# Side-chain preferences of a minibinder against a rhizobial phasin

The binder covers a helical surface of a phasin domain-containing protein from the Sinorhizobium/Ensifer group. The surface is rich in aromatic side chains, with aliphatic and polar residues alongside. The 70-residue minibinder meets it with helices 1 and 2.

Target sequence: MQAAPIPQTKPSFWPNPSSEFALADIASAQLPVARAQMAAIEATLRYQIEGLKFLGKRLDSHLRLLENSQQPDHINDLFDVWCSFYQNAFIDYAQEGARIAEIGASLAKKTANRLHQDEKHLVENLAVQTAI

Starting binder sequence: SDEERKREYIKFIDEQIEKSEKEKVEAIKKIVENIDGDSEEVVKNVMKVFGLIEGISVLTSFKELLEASD

This is the structural model for those sequences.
Amino acid sequence: MQAAPIPQTKPSFWPNPSSEFALADIASAQLPVARAQMAAIEATLRYQIEGLKFLGKRLDSHLRLLENSQQPDHINDLFDVWCSFYQNAFIDYAQEGARIAEIGASLAKKTANRLHQDEKHLVENLAVQTAI
Amino acid sequence: SDEERKREYIKFIDEQIEKSEKEKVEAIKKIVENIDGDSEEVVKNVMKVFGLIEGISVLTSFKELLEASD
Repeated sequence: MQAAPIPQTKPSFWPNPSSEFALADIASAQLPVARAQMAAIEATLRYQIEGLKFLGKRLDSHLRLLENSQQPDHINDLFDVWCSFYQNAFIDYAQEGARIAEIGASLAKKTANRLHQDEKHLVENLAVQTAI
Repeated sequence: SDEERKREYIKFIDEQIEKSEKEKVEAIKKIVENIDGDSEEVVKNVMKVFGLIEGISVLTSFKELLEASD
């Protein structure tokens, strides 16, 4: 009894024996995409982490304002506490703007370096292909 | 007197709130003017707007505290 042409009724989701080479080819093609996706996640996380640190800093400043507002016996001293808080808030926001800009510059530099490395690998791989 | 001094502080706070509202409008204008070009200027002015929003809220809270302290 002749089996029909080998049916693929449940094709292996595992690659065939030559698939170790196909997996390597797929991985080689997917690595730049995966690196780009990881770089995008890194950028998002760095901004989110910095935002949470800044929020914590501002919340701590508000807590200290409440604590320091309970000490003065005179309205002049209370006014000074709130004025100091007000001025320090603007300093903190200005410094945070600089930190955000630094993250952006760092990420741009990393992206440029990564693209340069990818270009070098492409040129090297092309040279290998042509130098049989 | 304490009441006169309190009134002077409230007047100062009101003046700072008005000034801060005007500065907020000017910072928003700078964001719009630079949105397509100077990203560092945009970030600087966005942070300035957030600082002015918090500053106005704080000044308003302090004014209410002074008014309630009779």

All structures and changes in binding are computed, not measured. Every replacement is made in the binder, and each trial is compared with the template, the best design up to that point.

## The helix 2 face

If Phe62Leu is tested, it is expected to come out level with the template. Phe62, in helix 2, rests against target Leu78, Phe79 and Trp82. Leucine keeps the aromatic partners but loses Leu78, while binder Ile13 gains contact with Phe79. A smaller hydrophobic side chain appears sufficient here.

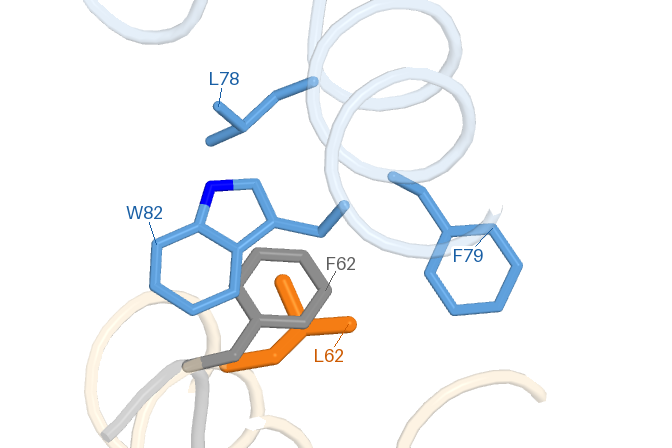
Phe62Leu beside target Leu78, Phe79 and Trp82, with the old side chain gray, the new one orange and target residues blue. Here and below, any dashes link polar atoms that lie close in one sampled model; some don't hold up in repeat predictions, and the text doesn't count them.

Leu52Val/Glu54Thr amounts to a large downgrade in predicted binding, and the complex cannot be modelled reliably. In the template's helix 2, Leu52 lies against target Phe90, while Glu54 forms a salt bridge with target Arg58 and hydrogen bonds to His62 and Tyr93. Both new side chains are shorter, and threonine lacks the charge, but the trial does not separate their effects.

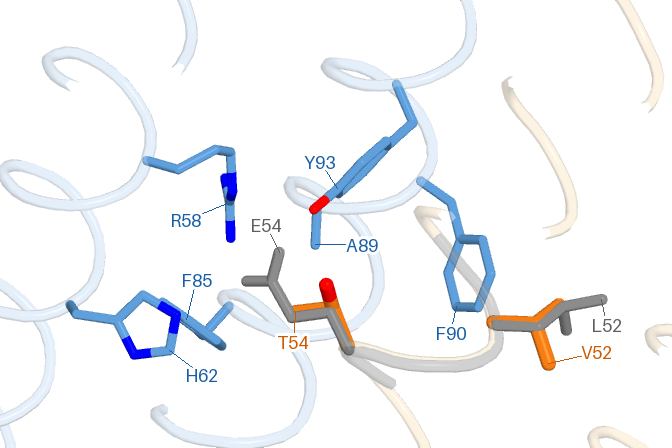
Leu52Val/Glu54Thr overlaid on the template complex, near target Arg58, His62, Phe90 and Tyr93.

Glu23Leu/Phe50Leu registers as flat in predicted affinity. Position 23, in helix 1, has no persistent target contact in either form. In helix 2, Leu50 meets target Tyr93 as the phenylalanine does, suggesting that this contact needs no ring.

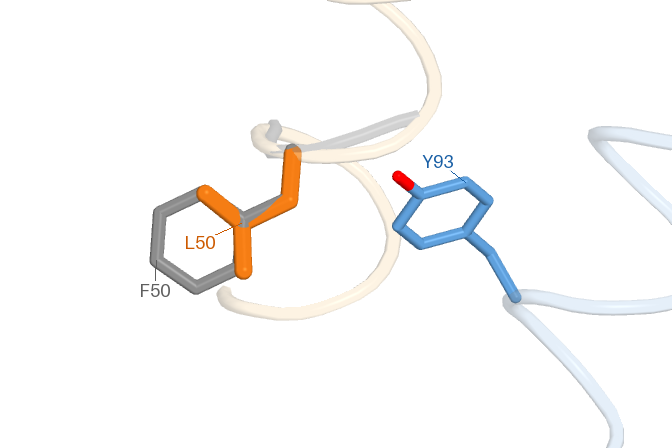
Phe50Leu beside target Tyr93.

Predicted affinity after Val43Tyr is reduced. Valine, early in helix 2, sits against target Gly97 and Ile100, whereas tyrosine keeps only Ile100. Glycine lets a neighboring helix approach closely, and the large ring probably fits that spot poorly.

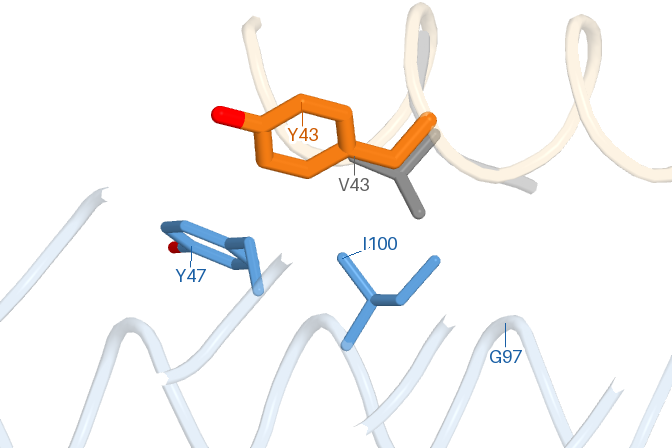
Val43Tyr near target Tyr47, Gly97 and Ile100.

Modelled binding deteriorates with Ser61Gly/Phe62Leu. Leu62 again loses target Leu78, although binder Leu65 now reaches it, and Gly61 only grazes the target Trp82 ring that serine lies against. Since Phe62Leu alone is neutral, glycine is the likely cause, through lost contact or a more flexible helix.

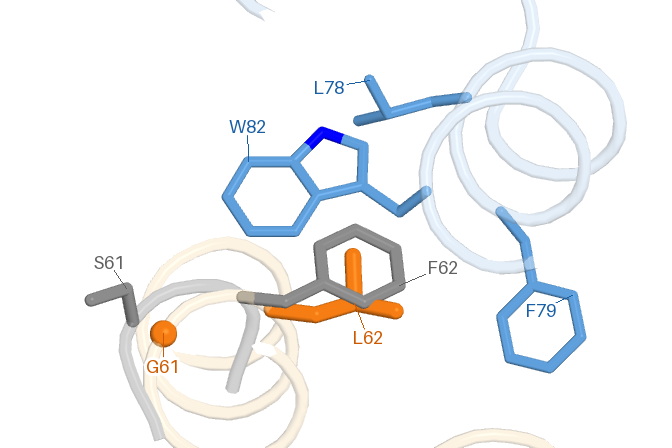
Ser61Gly/Phe62Leu beside target Leu78, Phe79 and Trp82.

## The Phe79 patch and the Arg58 site

Once Tyr9His/Glu54Phe is introduced, the predicted interaction weakens sharply, leaving no dependable bound structure. Tyr9, in helix 1, normally covers target Ile75, Asn76 and Phe79 and hydrogen bonds to Asn76. Histidine offers less surface, and phenylalanine at position 54 cannot form the salt bridge to target Arg58. Either change could contribute.

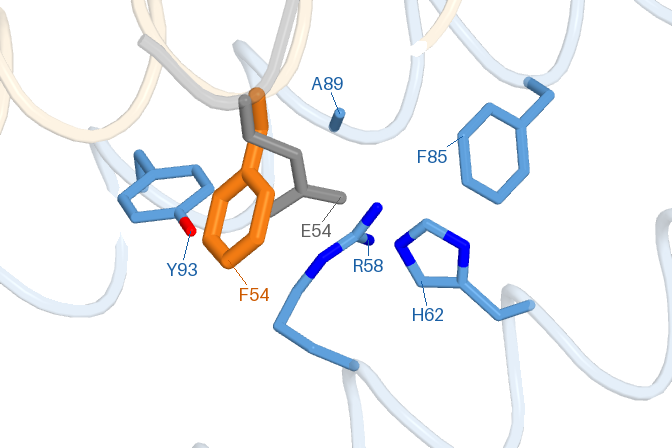
Glu54Phe overlaid on the template complex, near target Arg58, His62 and Tyr93.

Phe12Val should come out level with the template in predicted binding. The helix 1 phenylalanine touches target Phe79, whereas valine makes no lasting target contact. That contact therefore seems dispensable in this template.

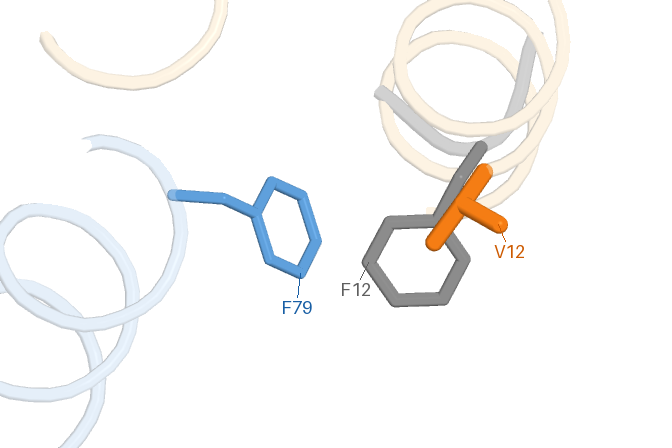
Phe12Val near target Phe79.

Glu54Val alone is a severe downgrade in modelled binding, with no reliable placement of the binder. Valine can supply neither the salt bridge to target Arg58 nor the hydrogen bonds to His62 and Tyr93. Losing this polar network could also account for the earlier threonine and phenylalanine results.

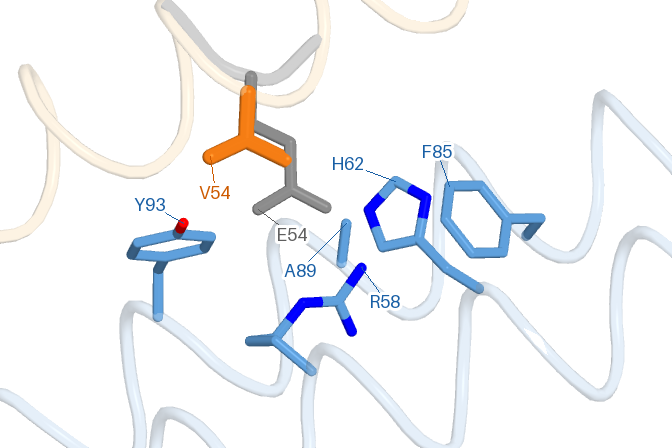
Glu54Val overlaid on the template complex, near target Arg58, His62 and Tyr93.

Tyr9Ile/Leu66Phe registers a drop in predicted affinity. Ile9 keeps target Ile75 and Phe79 but loses Asn76 and its hydrogen bond. At the end of helix 2, Phe66 adds target Leu78 to the Ile75 contact of leucine, yet binder Ser61 and Leu65 lose target Trp82. The cost may come from either site.

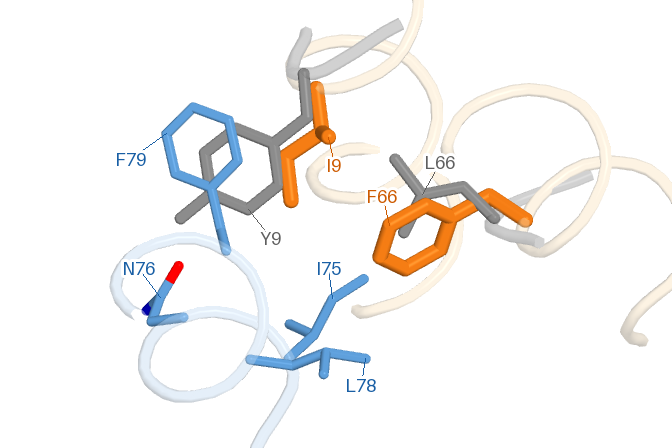
Tyr9Ile/Leu66Phe beside target Ile75, Asn76, Leu78 and Phe79.

Expected affinity after Glu54Lys/Leu59Ser is greatly reduced, and the binder's position becomes uncertain. Lysine would bring a positive charge toward target Arg58, while serine removes the hydrophobic side chain that helix 2 places against target Tyr86. Losing Glu54 could suffice, so the effect of Leu59Ser remains unknown.

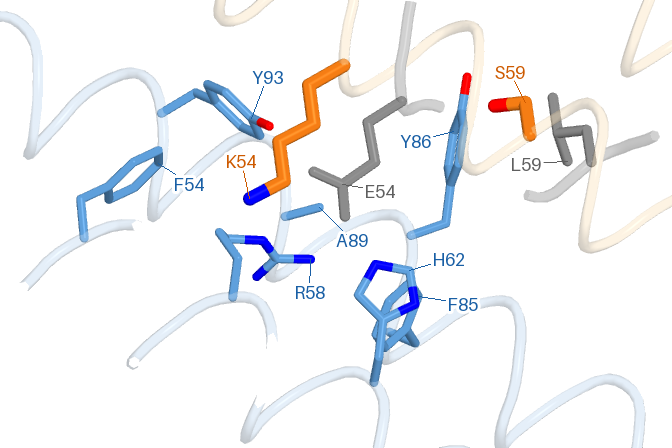
Glu54Lys/Leu59Ser overlaid on the template complex, near target Arg58, His62, Tyr86 and Tyr93.

Predicted binding deteriorates with Tyr9His alone. Histidine keeps the hydrogen bond to target Asn76 and the contact with Phe79 but no longer reaches Ile75, and binder Arg5 loses its own hydrogen bond to Asn76. Together with the isoleucine variant, this suggests that tyrosine suits the site by combining broad coverage with a polar tip.

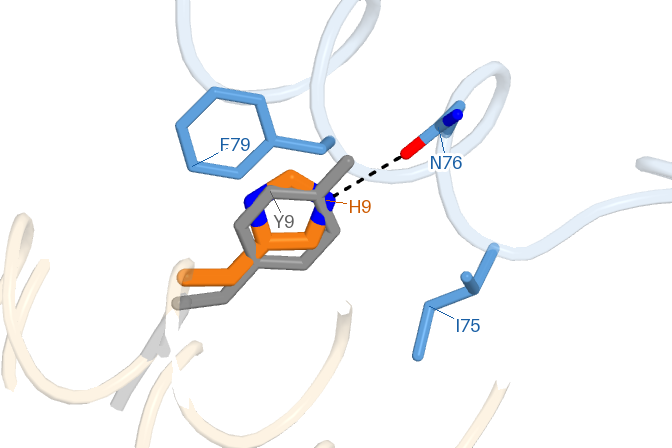
Tyr9His beside target Ile75, Asn76 and Phe79.

## Along the target's aromatic ridge

Once Phe12Trp/Gly51Ala is introduced, the predicted interaction strengthens, and this design becomes the template. Trp12 presents a larger ring to the same partner, target Phe79. In helix 2, Gly51 scarcely reaches target Phe90 and Tyr93, while alanine rests against both. Its methyl group may fill a gap and stabilize the helix, but neither replacement is tested alone, so neither can be given the credit.

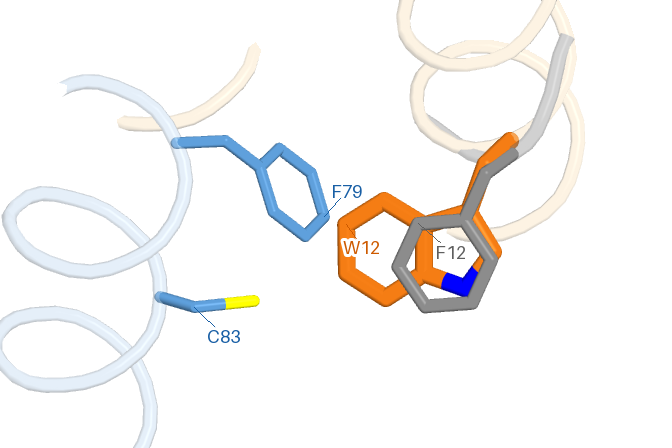
Phe12Trp beside target Phe79 and Cys83.

If Lys6Glu/Ala51Ile is tested, it is expected to fall far behind the new template, and no trustworthy complex is obtained. Lys6, in helix 1, lies against target Ile75, and glutamate shortens the side chain and reverses its charge. Isoleucine may be too bulky for the space alanine occupies by target Phe90 and Tyr93. The two effects are unresolved.

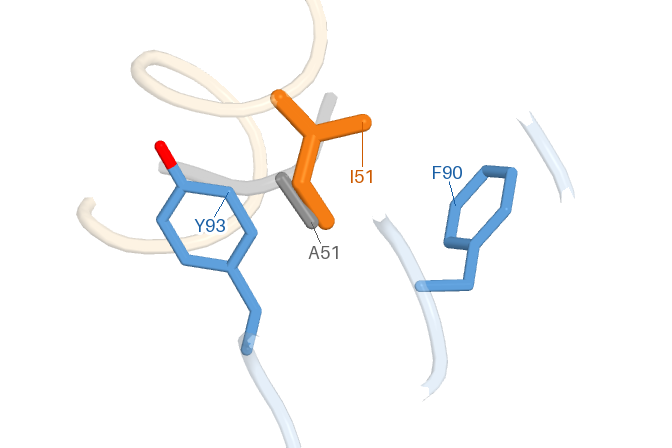
Ala51Ile overlaid on the template complex, near target Phe90 and Tyr93.

Val58Thr is an upgrade to predicted binding and is carried forward in the template. Both side chains nestle against target Trp82 and Phe85 from helix 2. Threonine keeps valine's branched shape while exchanging a methyl for a hydroxyl, but no new hydrogen bond to the target appears. The contacts do not explain the gain.

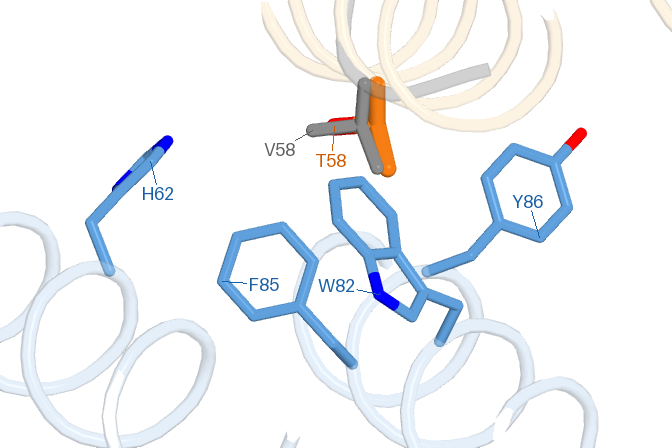
Val58Thr near target His62, Trp82, Phe85 and Tyr86.

Lys48Thr registers no real change in computed affinity. Neither side chain at this helix 2 position engages the target consistently, which probably explains why losing the charge matters little.

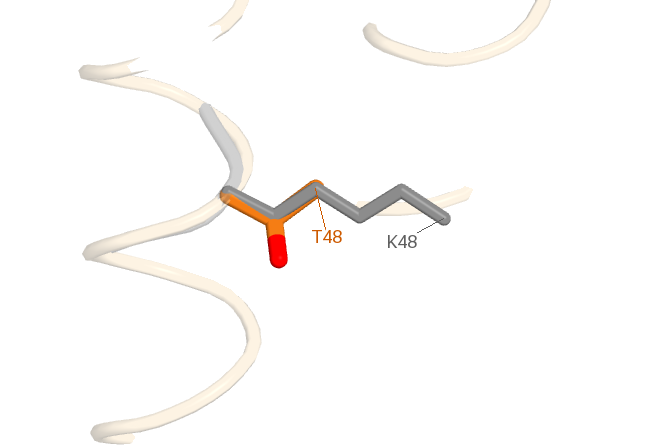
Lys48Thr, with no target residue close enough to be drawn.

Predicted affinity after Ser20Thr is reduced. In the current template, this helix 1 serine only brushes target Tyr86. Threonine hydrogen bonds to it, and binder Met47 gains contact with target Gly97. These gains do not explain the decline, although threonine's branching may be less comfortable at this point in the helix.

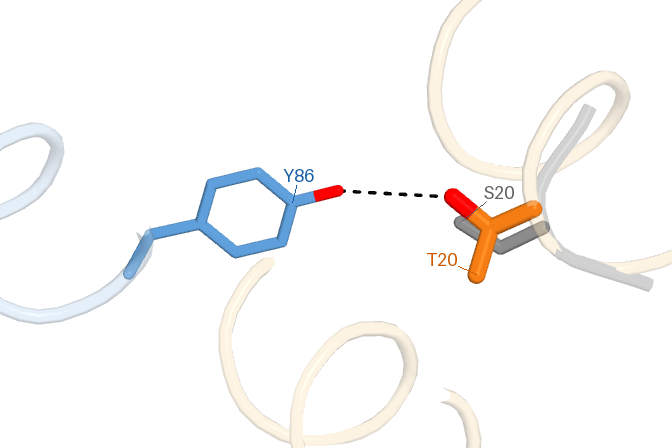
Ser20Thr beside target Tyr86.

Modelled binding remains comparable after Gln16Asn. Both amides, in helix 1, make only marginal contact with target Tyr86, so shortening the side chain apparently sacrifices little.

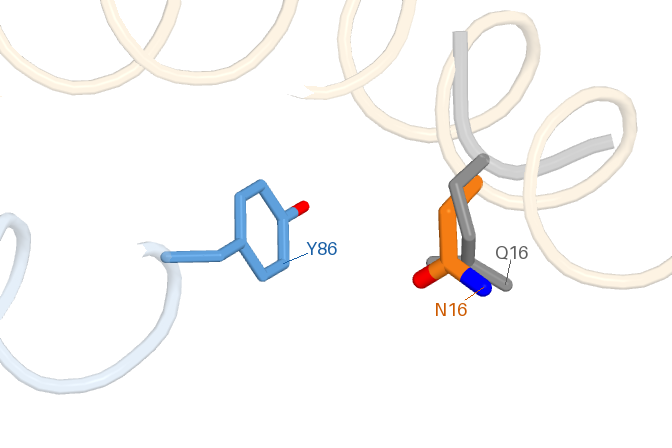
Gln16Asn near target Tyr86.

## The complete interface

The best design carries Phe12Trp/Gly51Ala/Val58Thr. It is predicted to bind far better than the starting design, and its interface is modelled with confidence.

Final binder sequence: SDEERKREYIKWIDEQIEKSEKEKVEAIKKIVENIDGDSEEVVKNVMKVFALIEGISTLTSFKELLEASD

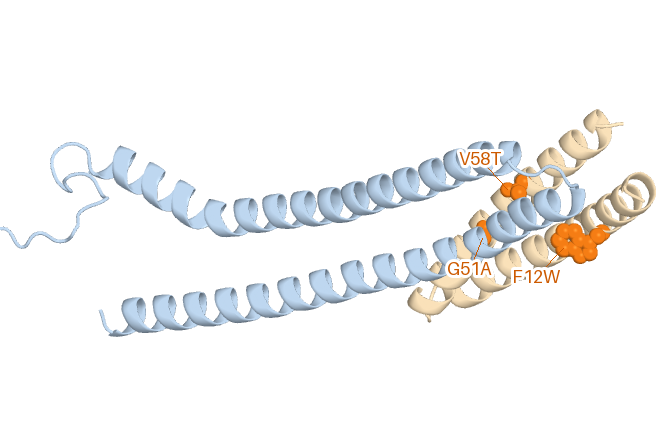
The final complex, with the target pale blue, the binder pale orange and the side chains that differ from the start as orange spheres.

The predictions favor, above all, glutamate at binder position 54, paired with target Arg58 and hydrogen bonded to Tyr93. Every variant lacking it loses a reliable bound structure. They also favor tyrosine at binder position 9, spanning target Ile75 and Phe79 while hydrogen bonding to Asn76.

Along helix 2, compact side chains are preferred at several positions: valine at 43 against target Gly97 and Ile100, threonine at 58 against Trp82 and Phe85, and serine at 61 against Trp82. Alanine at binder position 51 and tryptophan at 12 are favored as a pair. Binder Leu52 and Leu59 cover target Phe90 and Tyr86, though their individual importance is untested. Positions 50 and 62 accept leucine or phenylalanine, and the peripheral positions 16, 23 and 48 tolerate the replacements tried.

The predictions advise against removing the charge at binder position 54, replacing Tyr9 with a smaller residue, or introducing tyrosine at 43, glycine at 61 or threonine at 20. Isoleucine at 51 is also suspect, although it is seen only alongside Lys6Glu.